# A small binder against ribonuclease VapC

A tryptophan sits on a helix of ribonuclease VapC from Actinomycetes, with a tyrosine, an arginine and several acidic residues nearby. This patch is the site for a 93-residue minibinder. Target and binder are modelled together, so every structure and binding outcome here is computed rather than measured.

Target sequence: MVTLLYADTSSLIRAYLADEVEHAEFRELLLEGELPVVTSELTRVEFASAVSAAQRGNRVEVSSYVIDRFDWDCGEEGAITLLRLNSALLLPRARELVIGHAIPTLDAIHLAAALEQAAPLAAGDDLVMVTRDTRQAAVAAEKGLSVR

Starting binder: MRRARASYDEEEGEIVVEFESPNGEYIVLRAVSPDVLLLIVTEDGRILFEDRINLENESDRKFLEFVFKRILRDLPEEEKERYRRAFAEILSR

The two are predicted to dock like this:
Amino acid sequence: MVTLLYADTSSLIRAYLADEVEHAEFRELLLEGELPVVTSELTRVEFASAVSAAQRGNRVEVSSYVIDRFDWDCGEEGAITLLRLNSALLLPRARELVIGHAIPTLDAIHLAAALEQAAPLAAGDDLVMVTRDTRQAAVAAEKGLSVR
Amino acid sequence: MRRARASYDEEEGEIVVEFESPNGEYIVLRAVSPDVLLLIVTEDGRILFEDRINLENESDRKFLEFVFKRILRDLPEEEKERYRRAFAEILSR
Repeated sequence: MVTLLYADTSSLIRAYLADEVEHAEFRELLLEGELPVVTSELTRVEFASAVSAAQRGNRVEVSSYVIDRFDWDCGEEGAITLLRLNSALLLPRARELVIGHAIPTLDAIHLAAALEQAAPLAAGDDLVMVTRDTRQAAVAAEKGLSVR
Repeated sequence: MRRARASYDEEEGEIVVEFESPNGEYIVLRAVSPDVLLLIVTEDGRILFEDRINLENESDRKFLEFVFKRILRDLPEEEKERYRRAFAEILSR
């Protein structure tokens, strides 16, 4: 078995938008590399929102091309696997996380998905949380995840 | 009619294949390496979209086909066939 990567929305945005810091590194790791990548179904909404905002800010000319590319990459043969947004599984854990830590709700839902869904899929192999959010990274590390 | 053309870009050392759609969208496919194309979609000199297509990756090949179909959508079927043959040539490399 190989290392499994959980990518949050901000790390995926870096992989898709060329003006992002570390774009080439994130694209190689998340889209062009050999390691399996998972994220939450929540990411589809967050990604569309972020790319739409980038279009309004003139960073992207046509958001639908970028959104379509991401949706394509999340398809059956794409580089990204979507974890079902299972509220009964995720919300109790996310609630615990926001009570115990100063992190936003959406960050807690991603952490919950990594801990409750991605960790079992890794089946004893390494699970790596891919993020540049320092608070999310600190919580991930505290819960025993490697962070990249 | 709009047409496909190919040229050698000596400055980049790469083969460039260009297509112009009837809707004014213009596709540039530039070989970055034997297996990787740079896809650029433009309109009236503006870059609408830019991405890397790995020809060894099935999902990437299908996405490229999707972009072509999107750009060719309003052509008569007879003209679509010319572009399909050009597209098939790109995929056969």

Each step makes substitutions in the running best, initially the starting binder, and they are discarded unless noted as kept.

## Around the target's Tyr65

Step 1 changes Ile71 to Thr in the binder's first helix, where the isoleucine grazes the target's Tyr65. For binding to the target, the substitution is predicted to be detrimental. The variant has no reliable placement, perhaps because a smaller, polar side chain weakens the hydrophobic surface facing the ring.

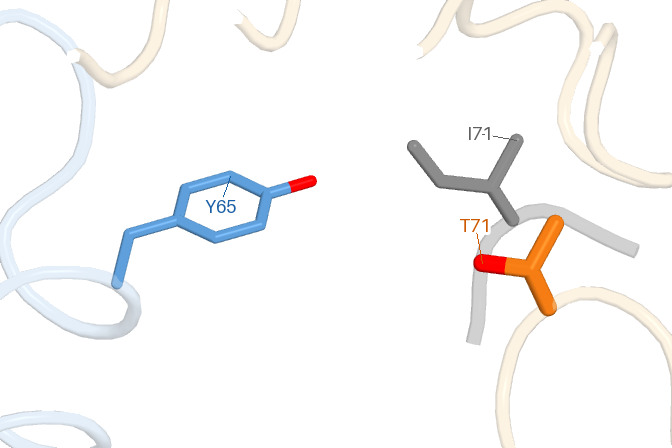
Binder Ile71 to Thr beside target Tyr65, with the old side chain gray, the new one orange and target residues blue. Throughout, dashed lines are the polar contacts of just the one model drawn; the text counts only contacts that most of the models share.

Step 2 combines Ile47 to Val, Arg70 to Lys and Lys80 to Ala. Loop residue Ile47 brushes target Glu61, Arg70 in the first helix hydrogen-bonds to target Ser64 and rests on Tyr65, and Lys80 in the second helix makes no lasting contact. If you make these substitutions, predicted binding goes down. The binder's position becomes uncertain, and no single change can be blamed.

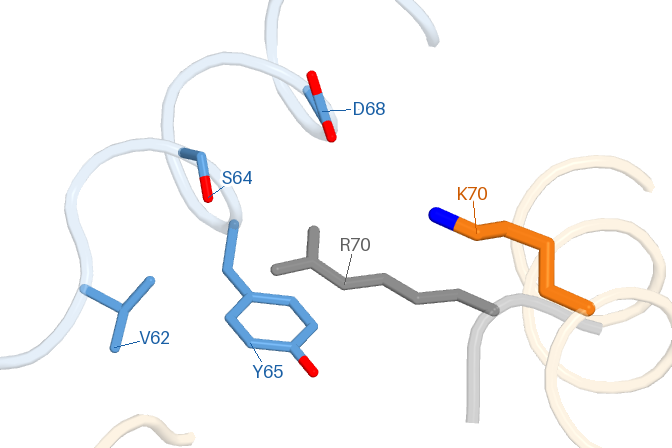
Arg70 to Lys, overlaid on the earlier pose, near target Ser64, Tyr65 and Asp68.

Step 3 makes Ile47 to Val, Ile53 to Leu and Ile71 to Thr. These isoleucines lightly touch the target's Glu61, Arg69 and Tyr65, respectively. Relative to the running best, the trio weakens the predicted interaction. No dependable pose emerges. Thr71 is unfavorable alone and may be explanation enough.

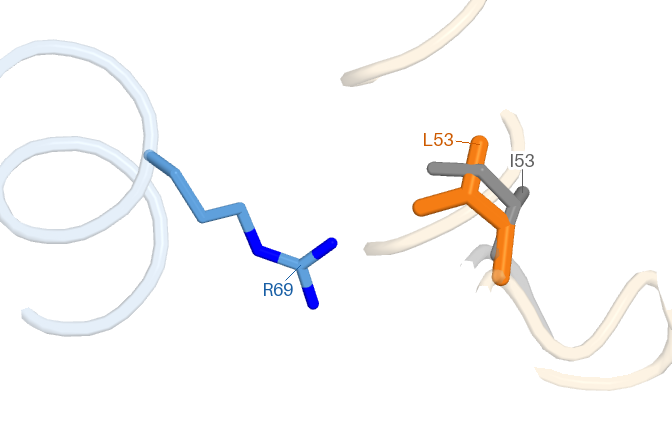
Ile53 to Leu beside target Arg69.

Step 4 changes Val41 to Leu on the fourth strand, where the valine lies against target Tyr65. So, the Leu41 variant versus the running best: the variant is predicted to bind more weakly. Its docking is uncertain. Leucine may crowd the ring, or suit the strand less well than beta-branched valine.

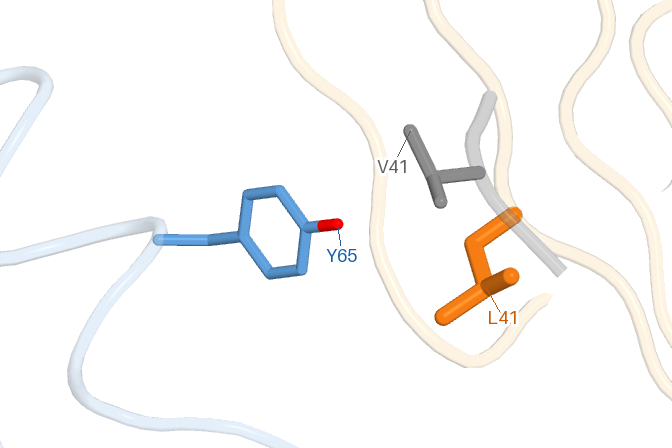
Val41 to Leu, overlaid on the earlier pose, beside target Tyr65.

Step 5 joins Val41 to Leu and Ile47 to Val with Lys62 to Arg. In the first helix, Lys62 leans on target Trp72 and forms a salt bridge with Glu77. Following these substitutions, the modelled complex is less stable. Again no clear pose appears, and with Leu41 present this says little about the arginine.

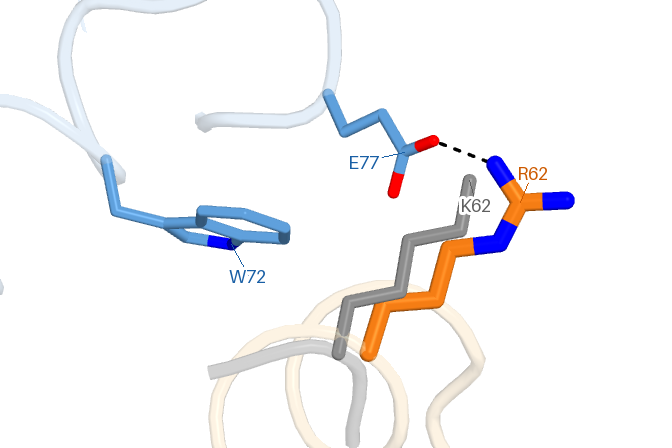
Lys62 to Arg near target Trp72 and Glu77.

## The binder's first helix and neighboring strands

Step 6 makes Leu39 to Arg on the fourth strand, Thr42 to Ser in the following loop and Phe66 to Lys in the first helix. Only Phe66 steadily contacts the target, at Asp68 and Trp72. For predicted binding, the combination is strongly beneficial, and all three are kept.

Arg39 and Ser42 make no steady target contacts and Lys66 just grazes Trp72, but the binder shifts. Its Arg2 replaces Arg46 in a salt bridge with target Glu61, Phe19 meets that same glutamate, and Asn23 hydrogen-bonds to the backbone of target Asn58. Binder Arg52 and Glu58 lose contacts with target Arg69 and Glu77, respectively. The gain probably reflects this reseating, and cannot be assigned to one substitution.

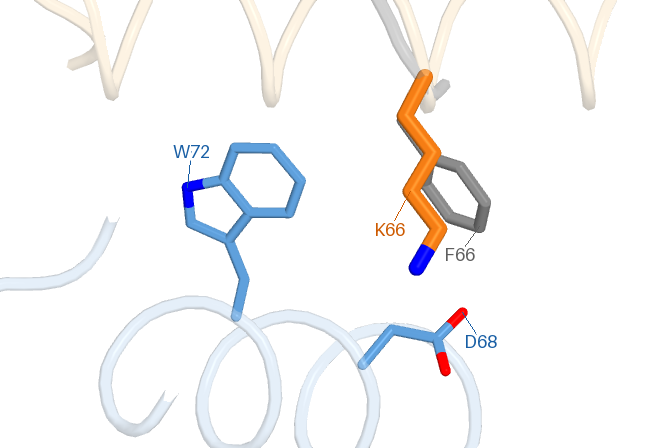
Phe66 to Lys near target Asp68 and Trp72.

Step 7 changes Ile53 to His on the fifth strand, at a glancing contact with target Arg69. If you make this substitution, predicted binding stays about level. Histidine hydrogen-bonds to Arg69, while binder Phe19 and Glu25 lose their packing on target Glu61 and binder Ser59 loses a hydrogen bond to Trp72. Gain and losses may cancel.

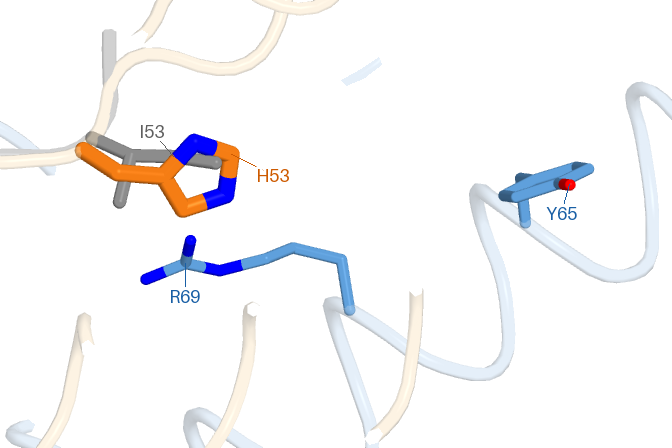
Ile53 to His near target Tyr65 and Arg69.

Step 8 changes Asp51 to Gln on the same strand. The aspartate lies against target Arg69 and forms a salt bridge with it. Relative to the running best, the substitution makes the predicted interaction much weaker. No trustworthy pose remains. Glutamine can hydrogen-bond but is uncharged, which suggests that the negative charge matters.

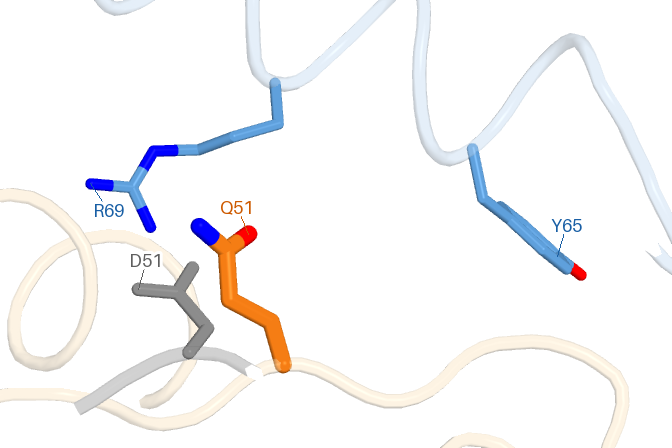
Asp51 to Gln near target Tyr65 and Arg69.

Step 9 changes Leu48 to Ile, also on the fifth strand. The leucine packs against the target's Arg59 and Val62, and its backbone hydrogen-bonds to that of target Ala18. So, the Ile48 variant versus the running best: the variant is predicted to bind tighter, and it is kept. The backbone bond persists, but the side-chain packing goes, along with target contacts from binder Asn23, Glu25 and Ile40. The contacts do not explain the gain, though isoleucine's preference for strands may help.

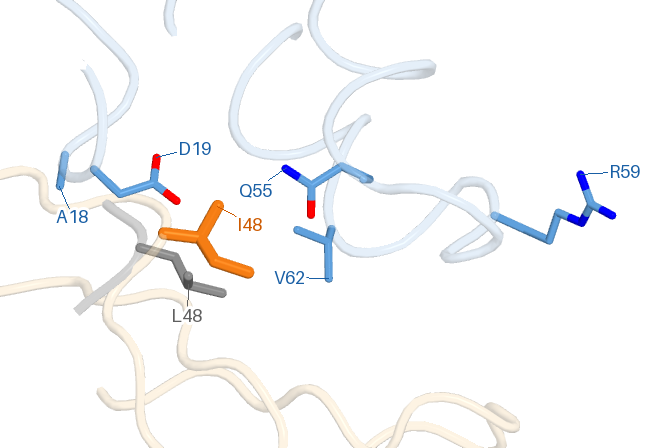
Leu48 to Ile near target Ala18, Arg59 and Val62.

Step 10 changes the adjacent Phe49 to Arg. Its ring sits against the target's Tyr16, Val66 and Arg69. Following the substitution, the modelled complex is less stable. The arginine still touches Tyr16 and Val66 and hydrogen-bonds to the Tyr16 backbone, but it brings positive charge close to Arg69, and binder Asp51 loses a salt bridge with target Arg27. Repulsion and the missing ring probably outweigh the new bond.

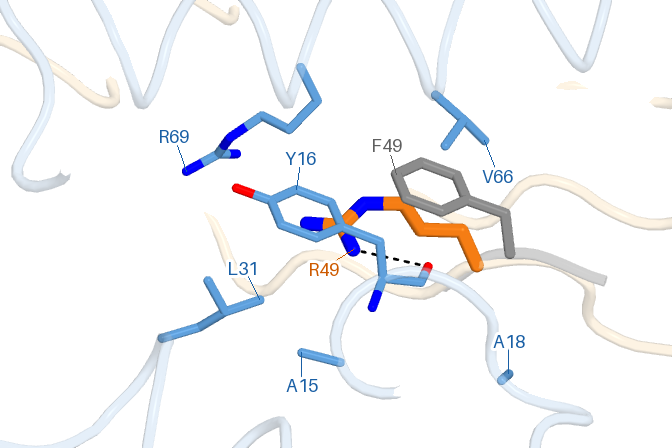
Phe49 to Arg among target Tyr16, Val66 and Arg69.

Step 11 changes Ile48 to Lys, at the backbone link to target Ala18. For binding to the target, this is predicted to be highly detrimental. The link survives and binder Ile40 regains target Tyr65, but binder Phe49 comes off Tyr16. A flexible, charged side chain may support this strand less well than leucine or isoleucine.

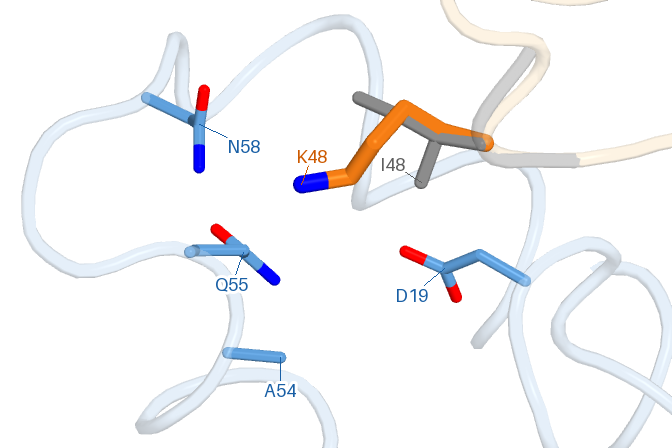
Ile48 to Lys near target Asp19, Gln55 and Asn58.

## Around the target's Trp72 and Arg69

Step 12 changes Phe63 to Lys in the first helix, where the ring packs against the target's Asp68, Arg69 and Trp72. If you make this substitution, predicted binding drops sharply. The binder finds no convincing placement. Lysine probably cannot replace the broad aromatic surface, and its charge would lie near Arg69.

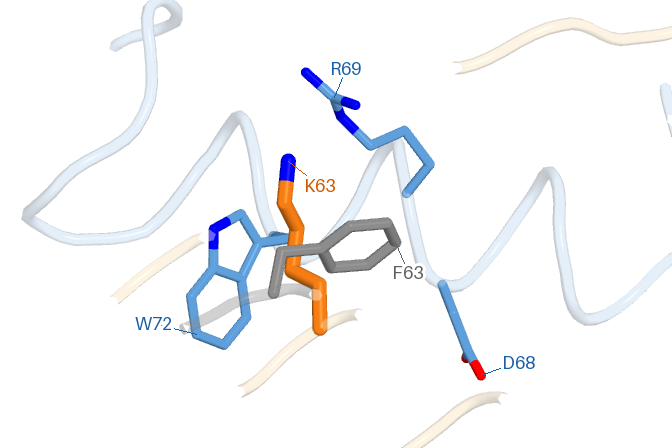
Phe63 to Lys near target Asp68, Arg69 and Trp72.

Step 13 changes Ser59 to Arg in the same helix. The serine hydrogen-bonds to target Trp72 and to the backbone of Glu77, which it also lies against. Relative to the running best, the substitution strengthens the predicted interaction, and it is kept. Arginine hydrogen-bonds to the backbones of target Trp72 and Glu76 and packs on Trp72 and Glu77. Binder Ile71 settles onto target Tyr65, while binder Lys62 loses its salt bridge with Glu77. The longer side chain may help by covering more of the tryptophan and adjoining loop.

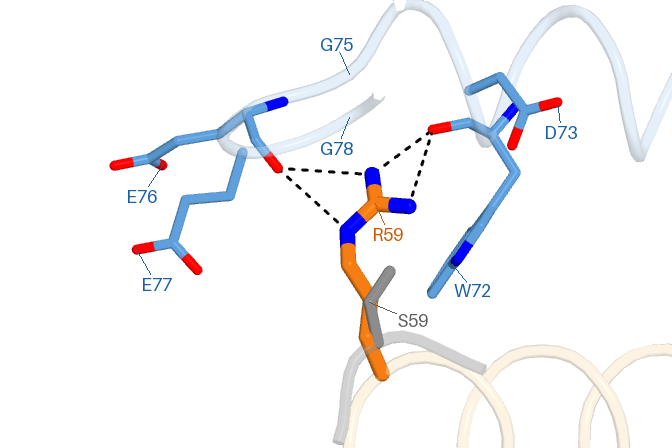
Ser59 to Arg near target Trp72, Glu76 and Glu77.

Step 14 combines Asp51 to Glu, Asp60 to Glu and Arg70 to Lys. Both aspartates, one on the strand and one on the helix, form salt bridges with target Arg69, while Arg70 contacts the target's Ser64, Tyr65 and Asp68. So, this variant versus the running best: tighter binding is predicted, and all three are kept.

Both glutamates retain Arg69, and Glu51 also reaches target Arg27, though Glu60 sits near the like-charged target Asp73. Lys70 preserves the arginine's contacts, including the Asp68 salt bridge. The extra reach of Glu51 is a plausible contributor, but is not tested alone.

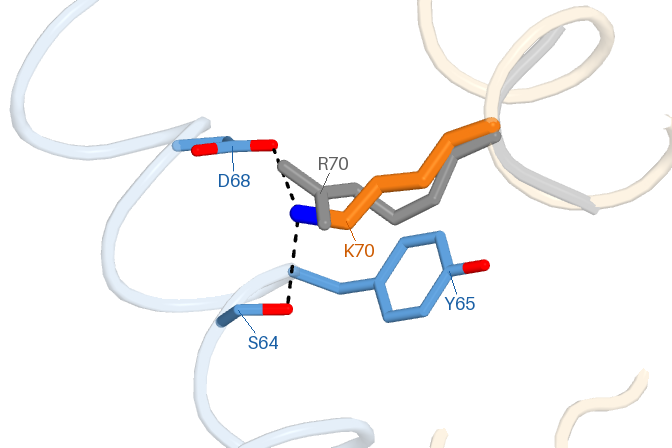
Arg70 to Lys near target Ser64, Tyr65 and Asp68.

Step 15 makes Glu25 to His, Ile47 to Val and Arg59 to Phe. In the binder's loops, Glu25 rests on target Arg59 and Val62, and Ile47 skims target Ala18 and Asp19. The binder's own Arg59 holds Trp72 and the adjoining loop. Following these substitutions, the modelled complex is about equally stable. His25 retains only Val62, and Val47 keeps its light contacts. Phe59 covers target Trp72, Glu77 and Gly78 and hydrogen-bonds to Trp72 through its own backbone. Packing may substitute for arginine's side-chain bonds, though the other changes could mask a difference.

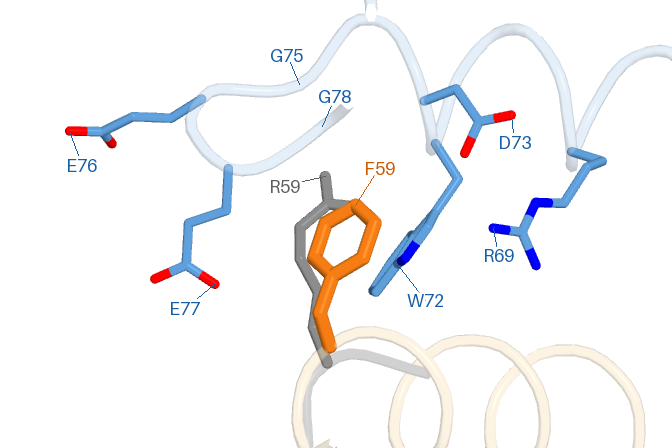
Binder Arg59 to Phe near target Trp72, Glu77 and Gly78.

Step 16 makes Glu25 to Trp, Glu51 to Leu and Glu60 to Trp. Glu25 lies on target Arg59 and Val62, Glu51 pairs with target Arg27 and Arg69, and Glu60 also pairs with Arg69. For predicted binding, the set is strongly detrimental. The binder adopts a different pose, with Trp25 on target Leu89, Leu51 on Thr81, and Trp60 among Leu4, Pro36, Val38 and Thr81. Losing both acidic partners of Arg69 is a likely cause, though the substitutions cannot be separated.

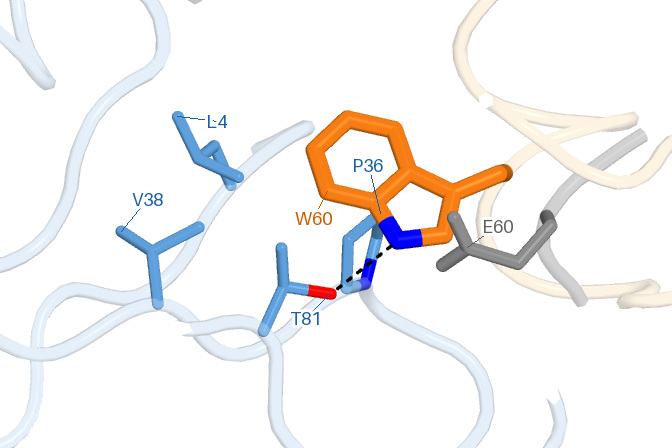
Glu60 to Trp, with the two binders overlaid, near target Leu4, Pro36, Val38 and Thr81.

## What the target wants from a binder

The best design overall comes from step 14 and carries Arg39, Ser42, Ile48, Glu51, Arg59, Glu60, Lys66 and Lys70. It is predicted to bind far better than the starting binder, with a confidently modelled interface.

Final binder: MRRARASYDEEEGEIVVEFESPNGEYIVLRAVSPDVLLRIVSEDGRIIFEERINLENERERKFLEKVFKKILRDLPEEEKERYRRAFAEILSR

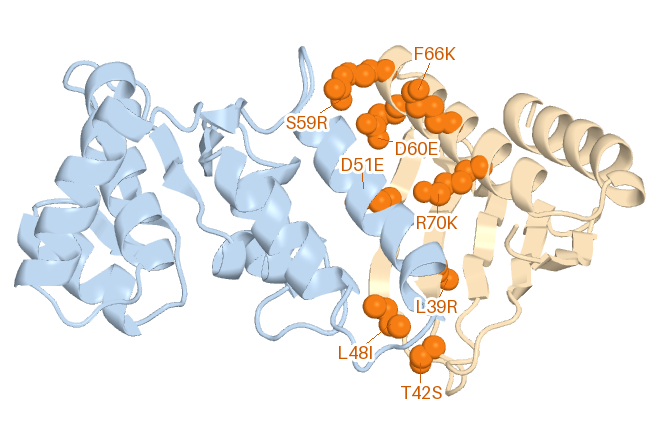
The whole final complex, with the target pale blue, the binder pale orange and side chains that differ from the start as orange spheres.

The predictions favor acidic residues at binder positions 51 and 60, facing target Arg69, with glutamate at 51 also reaching Arg27. They favor phenylalanine at 63 against target Trp72 and at 49 against Tyr16 and Val66. Position 48 does best with isoleucine, its backbone bonded to target Ala18. Position 59 suits a large side chain over Trp72, with arginine the best supported. Around target Tyr65, the favored binder has hydrophobic Ile71 and a basic residue at 70 that also pairs with Asp68. Arg39, Ser42 and Lys66 are supported only as a group.

The predictions argue against neutralizing position 51, placing a positive charge at 48, 49 or 63, or trading Ile71 for threonine. In the starting pose, they also disfavor enlarging Val41 to leucine.